The starting design is a 94-residue helical minibinder that lays its second and third helices against a DNA-binding GntR family transcriptional regulator from Streptosporangiaceae.

Target sequence: MIEWREDQPRWQQVAEVIRERIASGAYRPGSRVPSENDLMQEFGIARMTAHKVMKALRAEGSIYTVRGLGSFAGRPDDDQNTAE

Starting design: SERVRRNVELAIKETNAPVSERILDKILRAAAEAIAEADDFTKEYRDEMEGEGKELTLDDIVSQMALGVIGDYNLPQSYAELLKVAFRKIMLSR

Structure prediction before any mutation:
């Protein structure tokens, strides 16, 4: 269970955990990251909180979403996949 | 916004919730943020439920908004009814 800080919204704290997993290579570029439902289950957060997490990660380019397939670490194929 | 504030205040009266000035300020800020995201959130949620053959109700939407506010702003769960009532009023007034 994540230890929540009370001085930040929970969606920001979850987003940071996902960023750290991407940076550490736990989620390799182009590999699947948790869905909103997965975030709800892992972190015990509401769907709207998970929605904010995924929206922020997409907006900053940390993940991308392919409709019908899911969400993936990094950027779409046109400039991807060499982070080591 | 005046509309968000009015409906939160109506919800407080309707639910008879004990709300301090400090809690009210948190609720107003959180509600405004949730409402700003509501259209995008609702669309994505509806699309997912339609893929499962399920129809999304207003109650489903406002329940998830209320839970999100409680979690994101560290509010006691006892405020869930107040928030659901407030969001229902706001969503129906749009």
């Amino acid at each position: 269970m994540i230890e929540w800080r009370e001085d930040q919204p929970r969606w920001q704290q979850v987003a940071e955990v996902i960023r750290e997993r991407i940076a550490s290579g736990a989620y390799r570029p182009g590999s699947r990251v948790p869905s909103e439902n997965d975030l709800m289950q892992e972190f015990g957060i509401a769907r709207m909180t998970a929605h904010k997490v995924m929206k922020a990660l997409r907006a900053e380019g940390s993940i991308y979403t392919v409709r019908g397939l899911g969400s993936f670490a990094g950027r779409p194929d046109d400039d991807q996949n060499t982070a080591e | 916004s005046e509309r968000v504030r009015r409906n939160v205040e109506l919800a407080i009266k309707e639910t008879n919730a004990p709300v301090s000035e400090r809690i009210l300020d948190k609720i107003l800020r959180a509600a405004a943020e949730a409402i700003a995201e509501a259209d995008d959130f609702t669309k994505e949620y509806r699309d997912e439920m339609e893929g499962e053959g399920k129809e999304l109700t207003l109650d489903d939407i406002v329940s998830q908004m209320a839970l999100g506010v409680i979690g994101d702003y560290n509010l006691p769960q006892s405020y869930a009814e107040l928030l659901k009532v407030a969001f229902r009023k706001i969503m129906l007034s749009r």

Binder helix 2 runs along the target helix bearing R47, M48, H51, K52 and K55, offering it several acidic side chains and two aromatic rings. Helix 3 reaches the target's P9, R10 and W11. All structures here are predicted, and every binding outcome is computed from them rather than measured. Each candidate makes one substitution in the template, meaning the best design so far.

## Loop position 74

What does N74->S do to target engagement? Probably nothing, according to the prediction. The binder's asparagine rests against target E6 and hydrogen-bonds to its backbone, whereas the shorter serine only grazes it. This loop contact seems dispensable, and the template stays as it is.

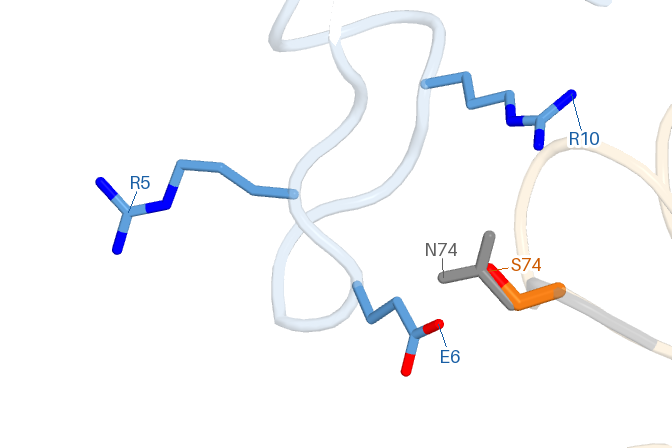
N74->S near target R5, E6 and R10, with the old side chain in gray, the new one in orange and target residues in blue. Throughout, dashed lines are the polar contacts of just the one model drawn; the description keeps to bonds found in a majority of the models.

## A charge reversal at 44

Does the E44->K candidate bind more tightly than the template? No, it is predicted to bind about as tightly. On helix 2, the glutamate hydrogen-bonds to target H51 and pairs with target R58, but sits near the target's acidic E36. Lysine gives up both bonds and faces a like charge in R58. With such mixed neighbors, either charge may be a compromise.

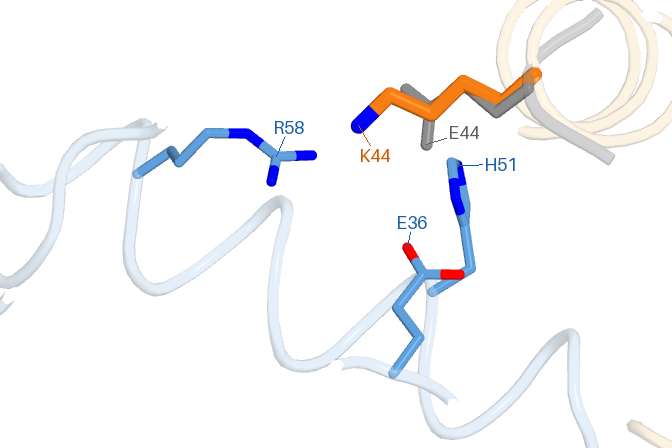
E44->K among target E36, H51 and R58.

## Tryptophan at 67

Does L67->W strengthen binding? No, modelled binding stays about the same. The helix 3 leucine only brushes target A46, and tryptophan does no more, so its large ring apparently finds no extra surface to cover.

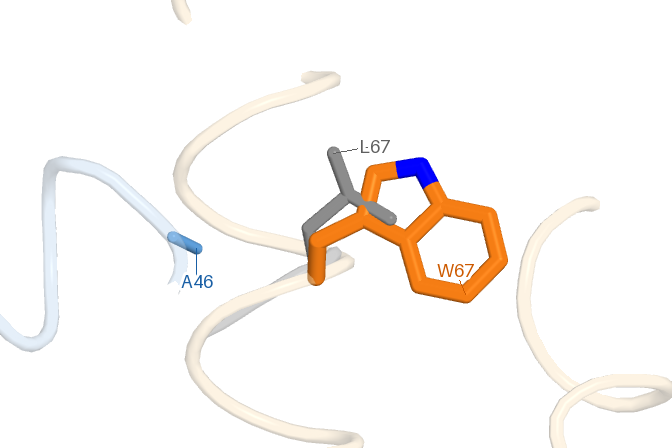
L67->W beside target A46.

## Threonine at 34

Would a colleague be right to expect poorer binding from A34->T? No, predicted binding is stronger, and this candidate becomes the template. Alanine on helix 2 scarcely reaches target M48. Threonine packs against it and also hydrogen-bonds to target K52. Having both a methyl and a hydroxyl probably suits a spot between a nonpolar side chain and a charged one.

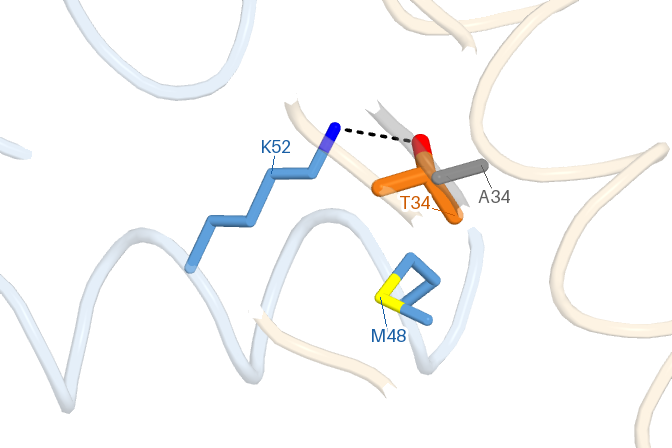
A34->T with target M48 and K52.

## Serine at 40

If the template acquires D40->S, which way does binding move? Upward, in the prediction, so serine is carried forward. The helix 2 aspartate's salt bridge to target K55 gives way to hydrogen bonds with both K55 and target H51. The backbone of binder F41 also gains a hydrogen bond to H51, suggesting that the smaller side chain lets the helix settle more snugly.

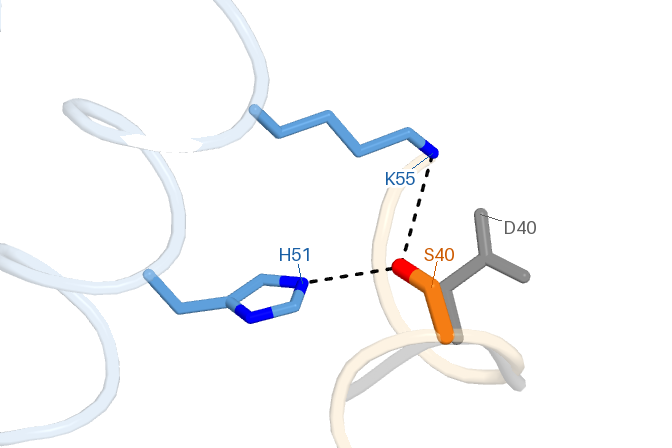
D40->S with target H51 and K55.

## Lysine at 67

How does L67->K affect engagement? The prediction shows essentially no change, and leucine stays. Lysine's long chain lies against target A46, which leucine hardly reaches, but the added contact seems too minor to matter.

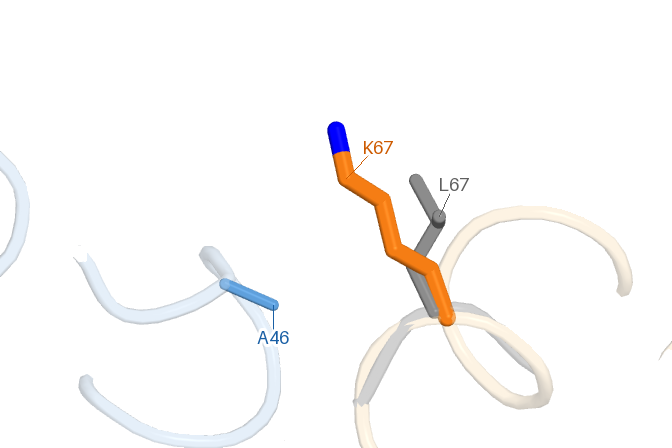
L67->K beside target A46.

## Methionine at 33

Does the E33->M candidate hold the target more tightly? No, it is predicted to hold less tightly and is dropped. In the template, this helix 2 glutamate packs against target W11, hydrogen-bonds to it and forms a salt bridge with target K52. Methionine keeps only the packing, which suggests that the site needs a good hydrogen-bond acceptor.

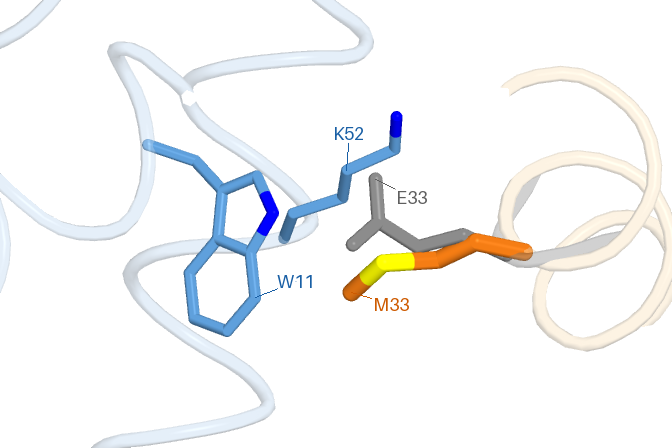
E33->M with target W11 and K52.

## Isoleucine at 73

Is binding strengthened by Y73->I? No, computed binding weakens, so tyrosine stays. Its ring, at the end of helix 3, rests on target P9, while isoleucine makes no consistent target contact.

Elsewhere, binder E33 loses its bonds to target W11 and K52, and binder F41 loses its backbone bond to target H51. Binder Q64 and G71 gain hydrogen bonds to the target backbone, apparently without making up the difference. The tyrosine may help set how the whole binder sits.

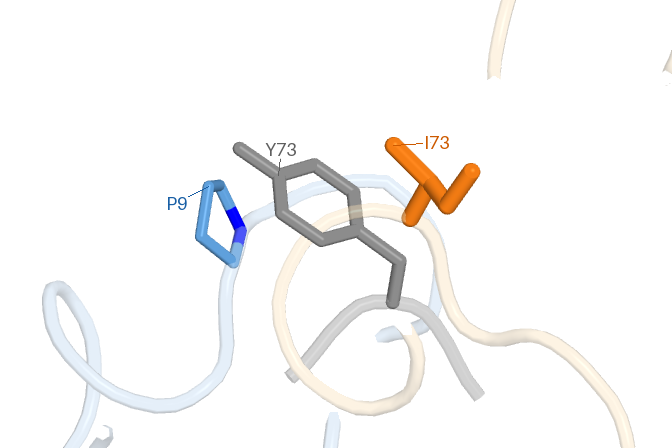
Y73->I beside target P9.

## Serine at 41

Suppose a colleague thinks F41->S binds more poorly: does the prediction agree? Yes, by a wide margin. The helix 2 phenylalanine packs against target R47, M48 and H51, and its backbone hydrogen-bonds to H51. With serine, the binder cannot be placed reliably, so its contacts are unknown. Losing a large nonpolar surface in the middle of the interface is the likely cause.

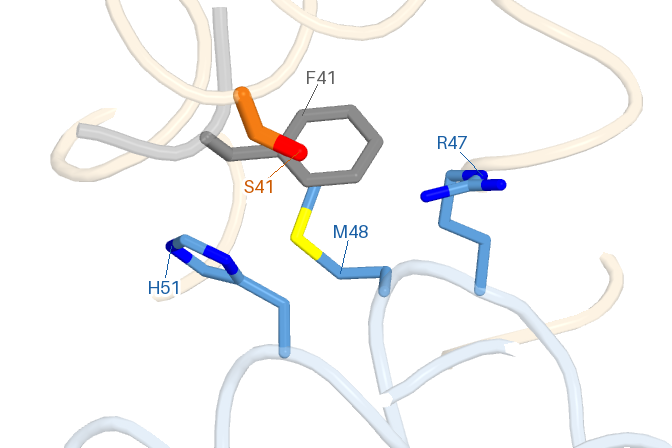
F41->S with target R47, M48 and H51.

## Asparagine at 45

Where would binding go if the template took on Y45->N? Downward, the prediction says. The helix 2 tyrosine lies against target R47, which asparagine only skims. Binder E48 also loses its salt bridge to R47 and its hydrogen bond to target N37. The ring plausibly steadies the flexible arginine for its acidic partner, and it stays in the template.

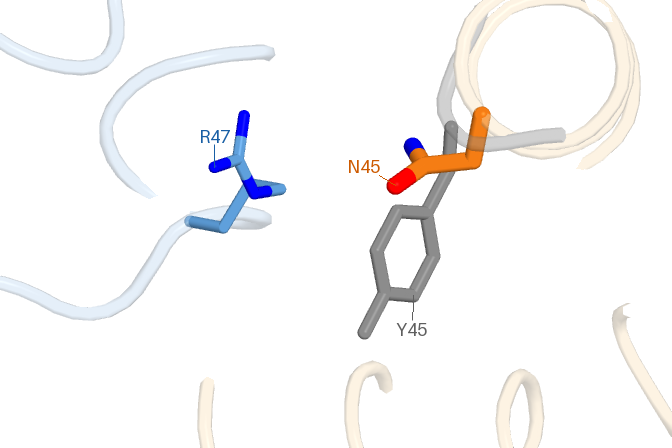
Y45->N beside target R47.

## Histidine at 41

What is the consequence of F41->H for engagement? It is predicted to be far weaker. In place of phenylalanine's packing against target R47, M48 and H51, there is no dependable bound arrangement to inspect. Histidine is aromatic but smaller and more polar, so simply having a ring appears insufficient.

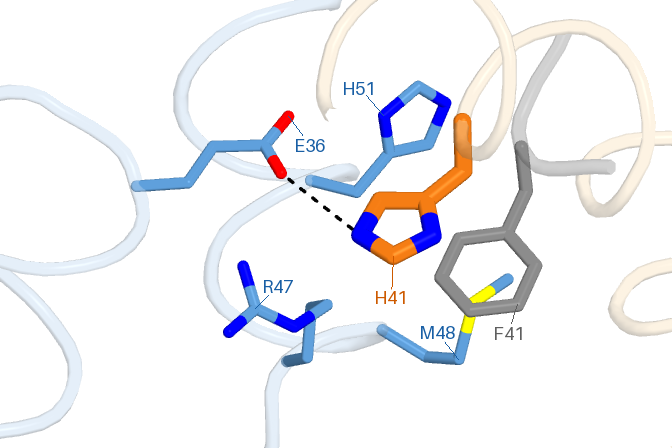
F41->H with target E36, R47, M48 and H51.

## Glycine at 30

Does the A30->G candidate bind more tightly than the template? Yes, it is predicted to, and it becomes the new template. Alanine has no lasting target contact and glycine only grazes target K52, though binder S40 now packs against target K55. Glycine usually destabilizes a helix, and these small contact changes do not clearly explain the gain. A subtle shift of helix 2 is one possibility.

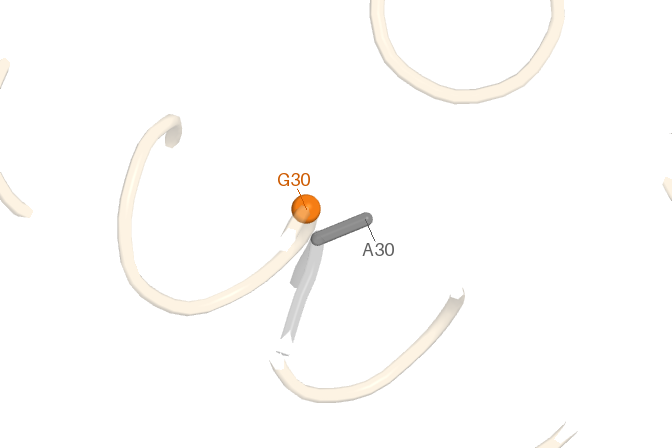
A30->G, with no target residue near enough to be drawn.

## Asparagine at 72

Does D72->N make binding stronger? No, predicted binding is far weaker, and the candidate has no trustworthy placement on the target.

The helix 3 aspartate packs against target P9, W11 and T49. It also hydrogen-bonds to T49 and to the backbone of target R10 and W11, and forms a salt bridge with target K52. Asparagine is nearly the same size, but it removes the charge and turns one acceptor into a donor. This network probably needs the full carboxylate.

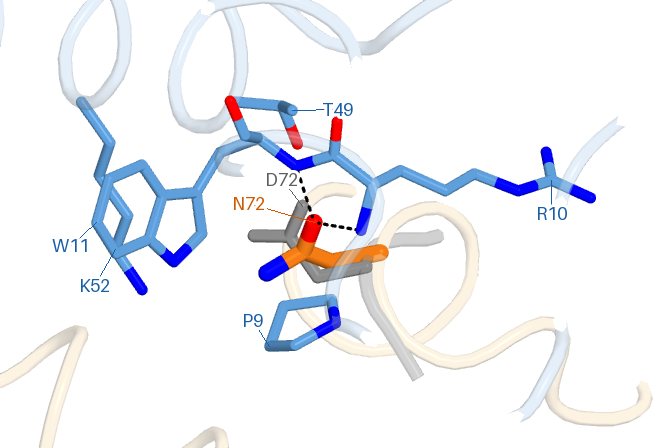
D72->N among target P9, R10, W11, T49 and K52.

## Aspartate at 35

Is it true, as a colleague might suppose, that I35->D binds more poorly? No, computed binding is comparable, and the template is unchanged. Neither residue keeps up any contact with the target from this spot on helix 2, which may be why such a sharp change in chemistry goes unnoticed.

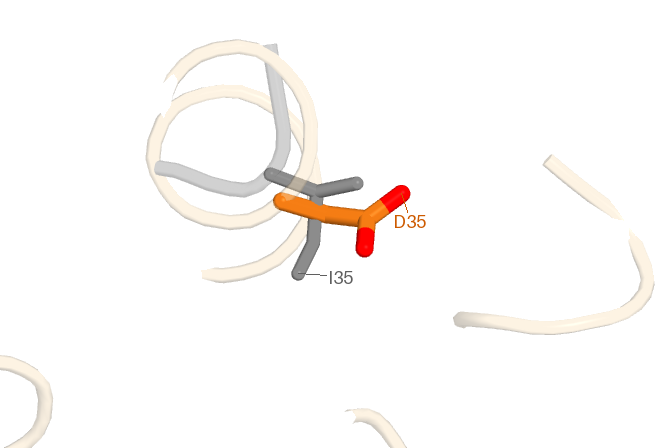
I35->D, with no target residue close enough to show.

## Valine at 37

If E37->V enters the template, in which direction does binding move? Upward, as modelled, and valine is kept. The helix 2 glutamate packs against target K55 and forms a salt bridge with it. Valine packs against both K55 and target H51, while binder M65 picks up contact with target M48.

Two other polar links disappear: binder E33 to target K52, and binder E48 to target N37. Compact nonpolar packing seems to be worth more here than these bonds, which must compete with water.

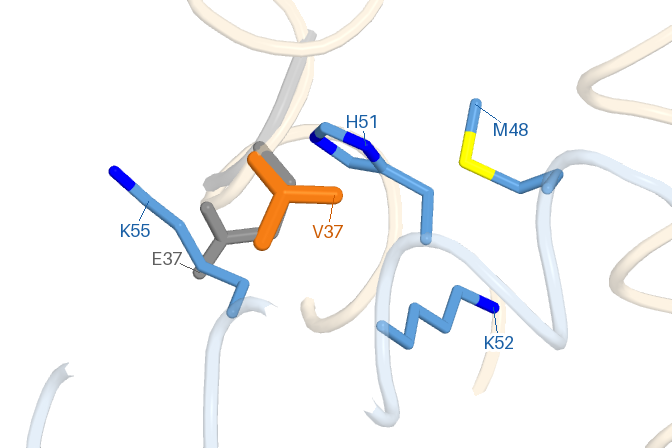
E37->V with target M48, H51, K52 and K55.

## Leucine at 73

What should we expect of Y73->L for engagement? It is predicted to weaken, so the template keeps tyrosine. Leucine preserves the packing against target P9, but binder D72 loses its own contact with P9, and binder S40 no longer packs against target K55. Touching the proline is apparently not enough; tyrosine's shape may also position its neighbors.

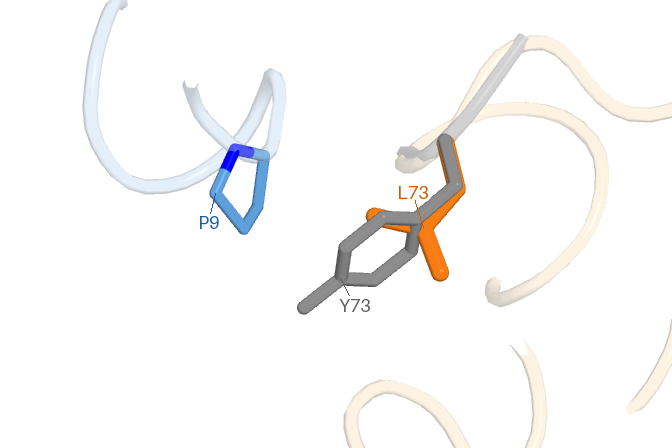
Y73->L beside target P9.

## Aspartate at 33

Does the E33->D candidate grip the target more tightly? No, its predicted grip is about the same, and glutamate stays. Aspartate retains the hydrogen bond and packing with target W11 and adds packing against target K52, while binder S40 loses its packing against target K55. Either acid seems able to supply the acceptor that methionine does not.

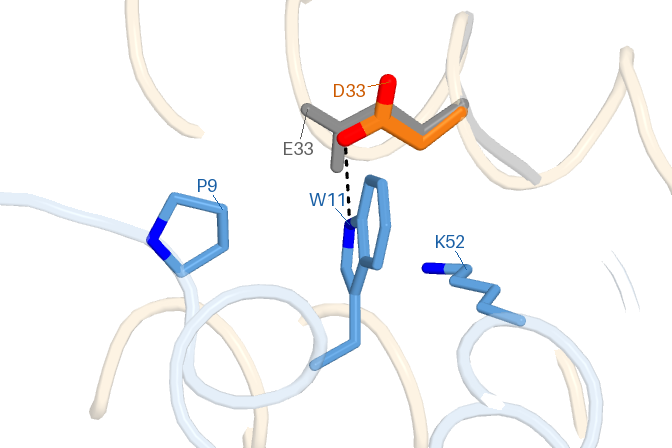
E33->D with target P9, W11 and K52.

## Valine at 41

Does F41->V strengthen binding? No, modelled binding becomes far weaker. Valine still meets target M48 and H51, but loses phenylalanine's contact with target R47 and the backbone bond to H51. Binder S40 also stops packing against target K55. New contacts from binder V37 to target K52 and binder E44 to target H51 do not appear to compensate. The site likely needs size and flatness as well as nonpolar character.

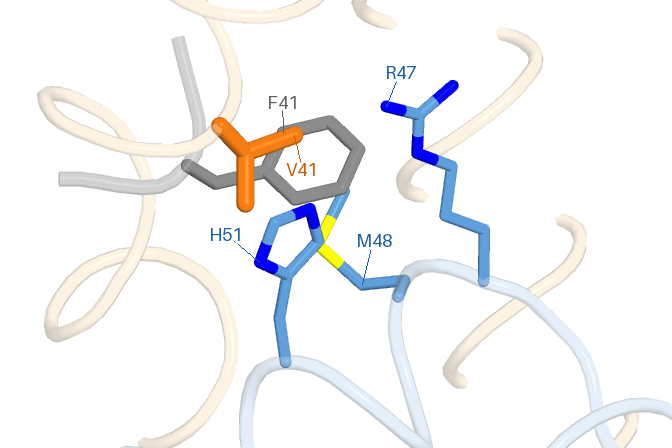
F41->V with target R47, M48 and H51.

## The best design

The best design carries A30->G/A34->T/E37->V/D40->S. It is predicted to bind far better than the start, and its interface is modelled with confidence.

Final sequence: SERVRRNVELAIKETNAPVSERILDKILRGAAETIAVADSFTKEYRDEMEGEGKELTLDDIVSQMALGVIGDYNLPQSYAELLKVAFRKIMLSR

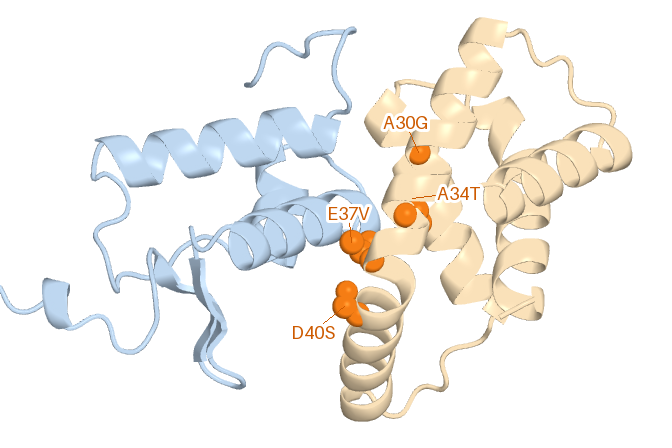
The final complex, with the target in pale blue, the binder in pale orange and the side chains that differ from the start as orange spheres.

## What this target wants

The predictions favor two anchors on the binder. One is phenylalanine at 41, spanning target R47, M48 and H51. The other is aspartate at 72, tying the target backbone at R10 and W11 to target T49 and K52. Support comes from tyrosine at 45 against target R47, tyrosine at 73 against target P9, and either acid at 33 to hydrogen-bond with target W11.

Although the target helix is rich in positive charge, the predictions prefer small, neutral binder residues at several spots along it: threonine at 34, valine at 37 and serine at 40. Glycine at 30 is also favored, for less clear reasons. Binder positions 35, 44, 67 and 74 are indifferent to the substitutions tried.

To preserve predicted binding, avoid a smaller or more polar residue at binder position 41, an amide in place of the acid at 72, methionine at 33, and the loss of either tyrosine ring at 45 or 73.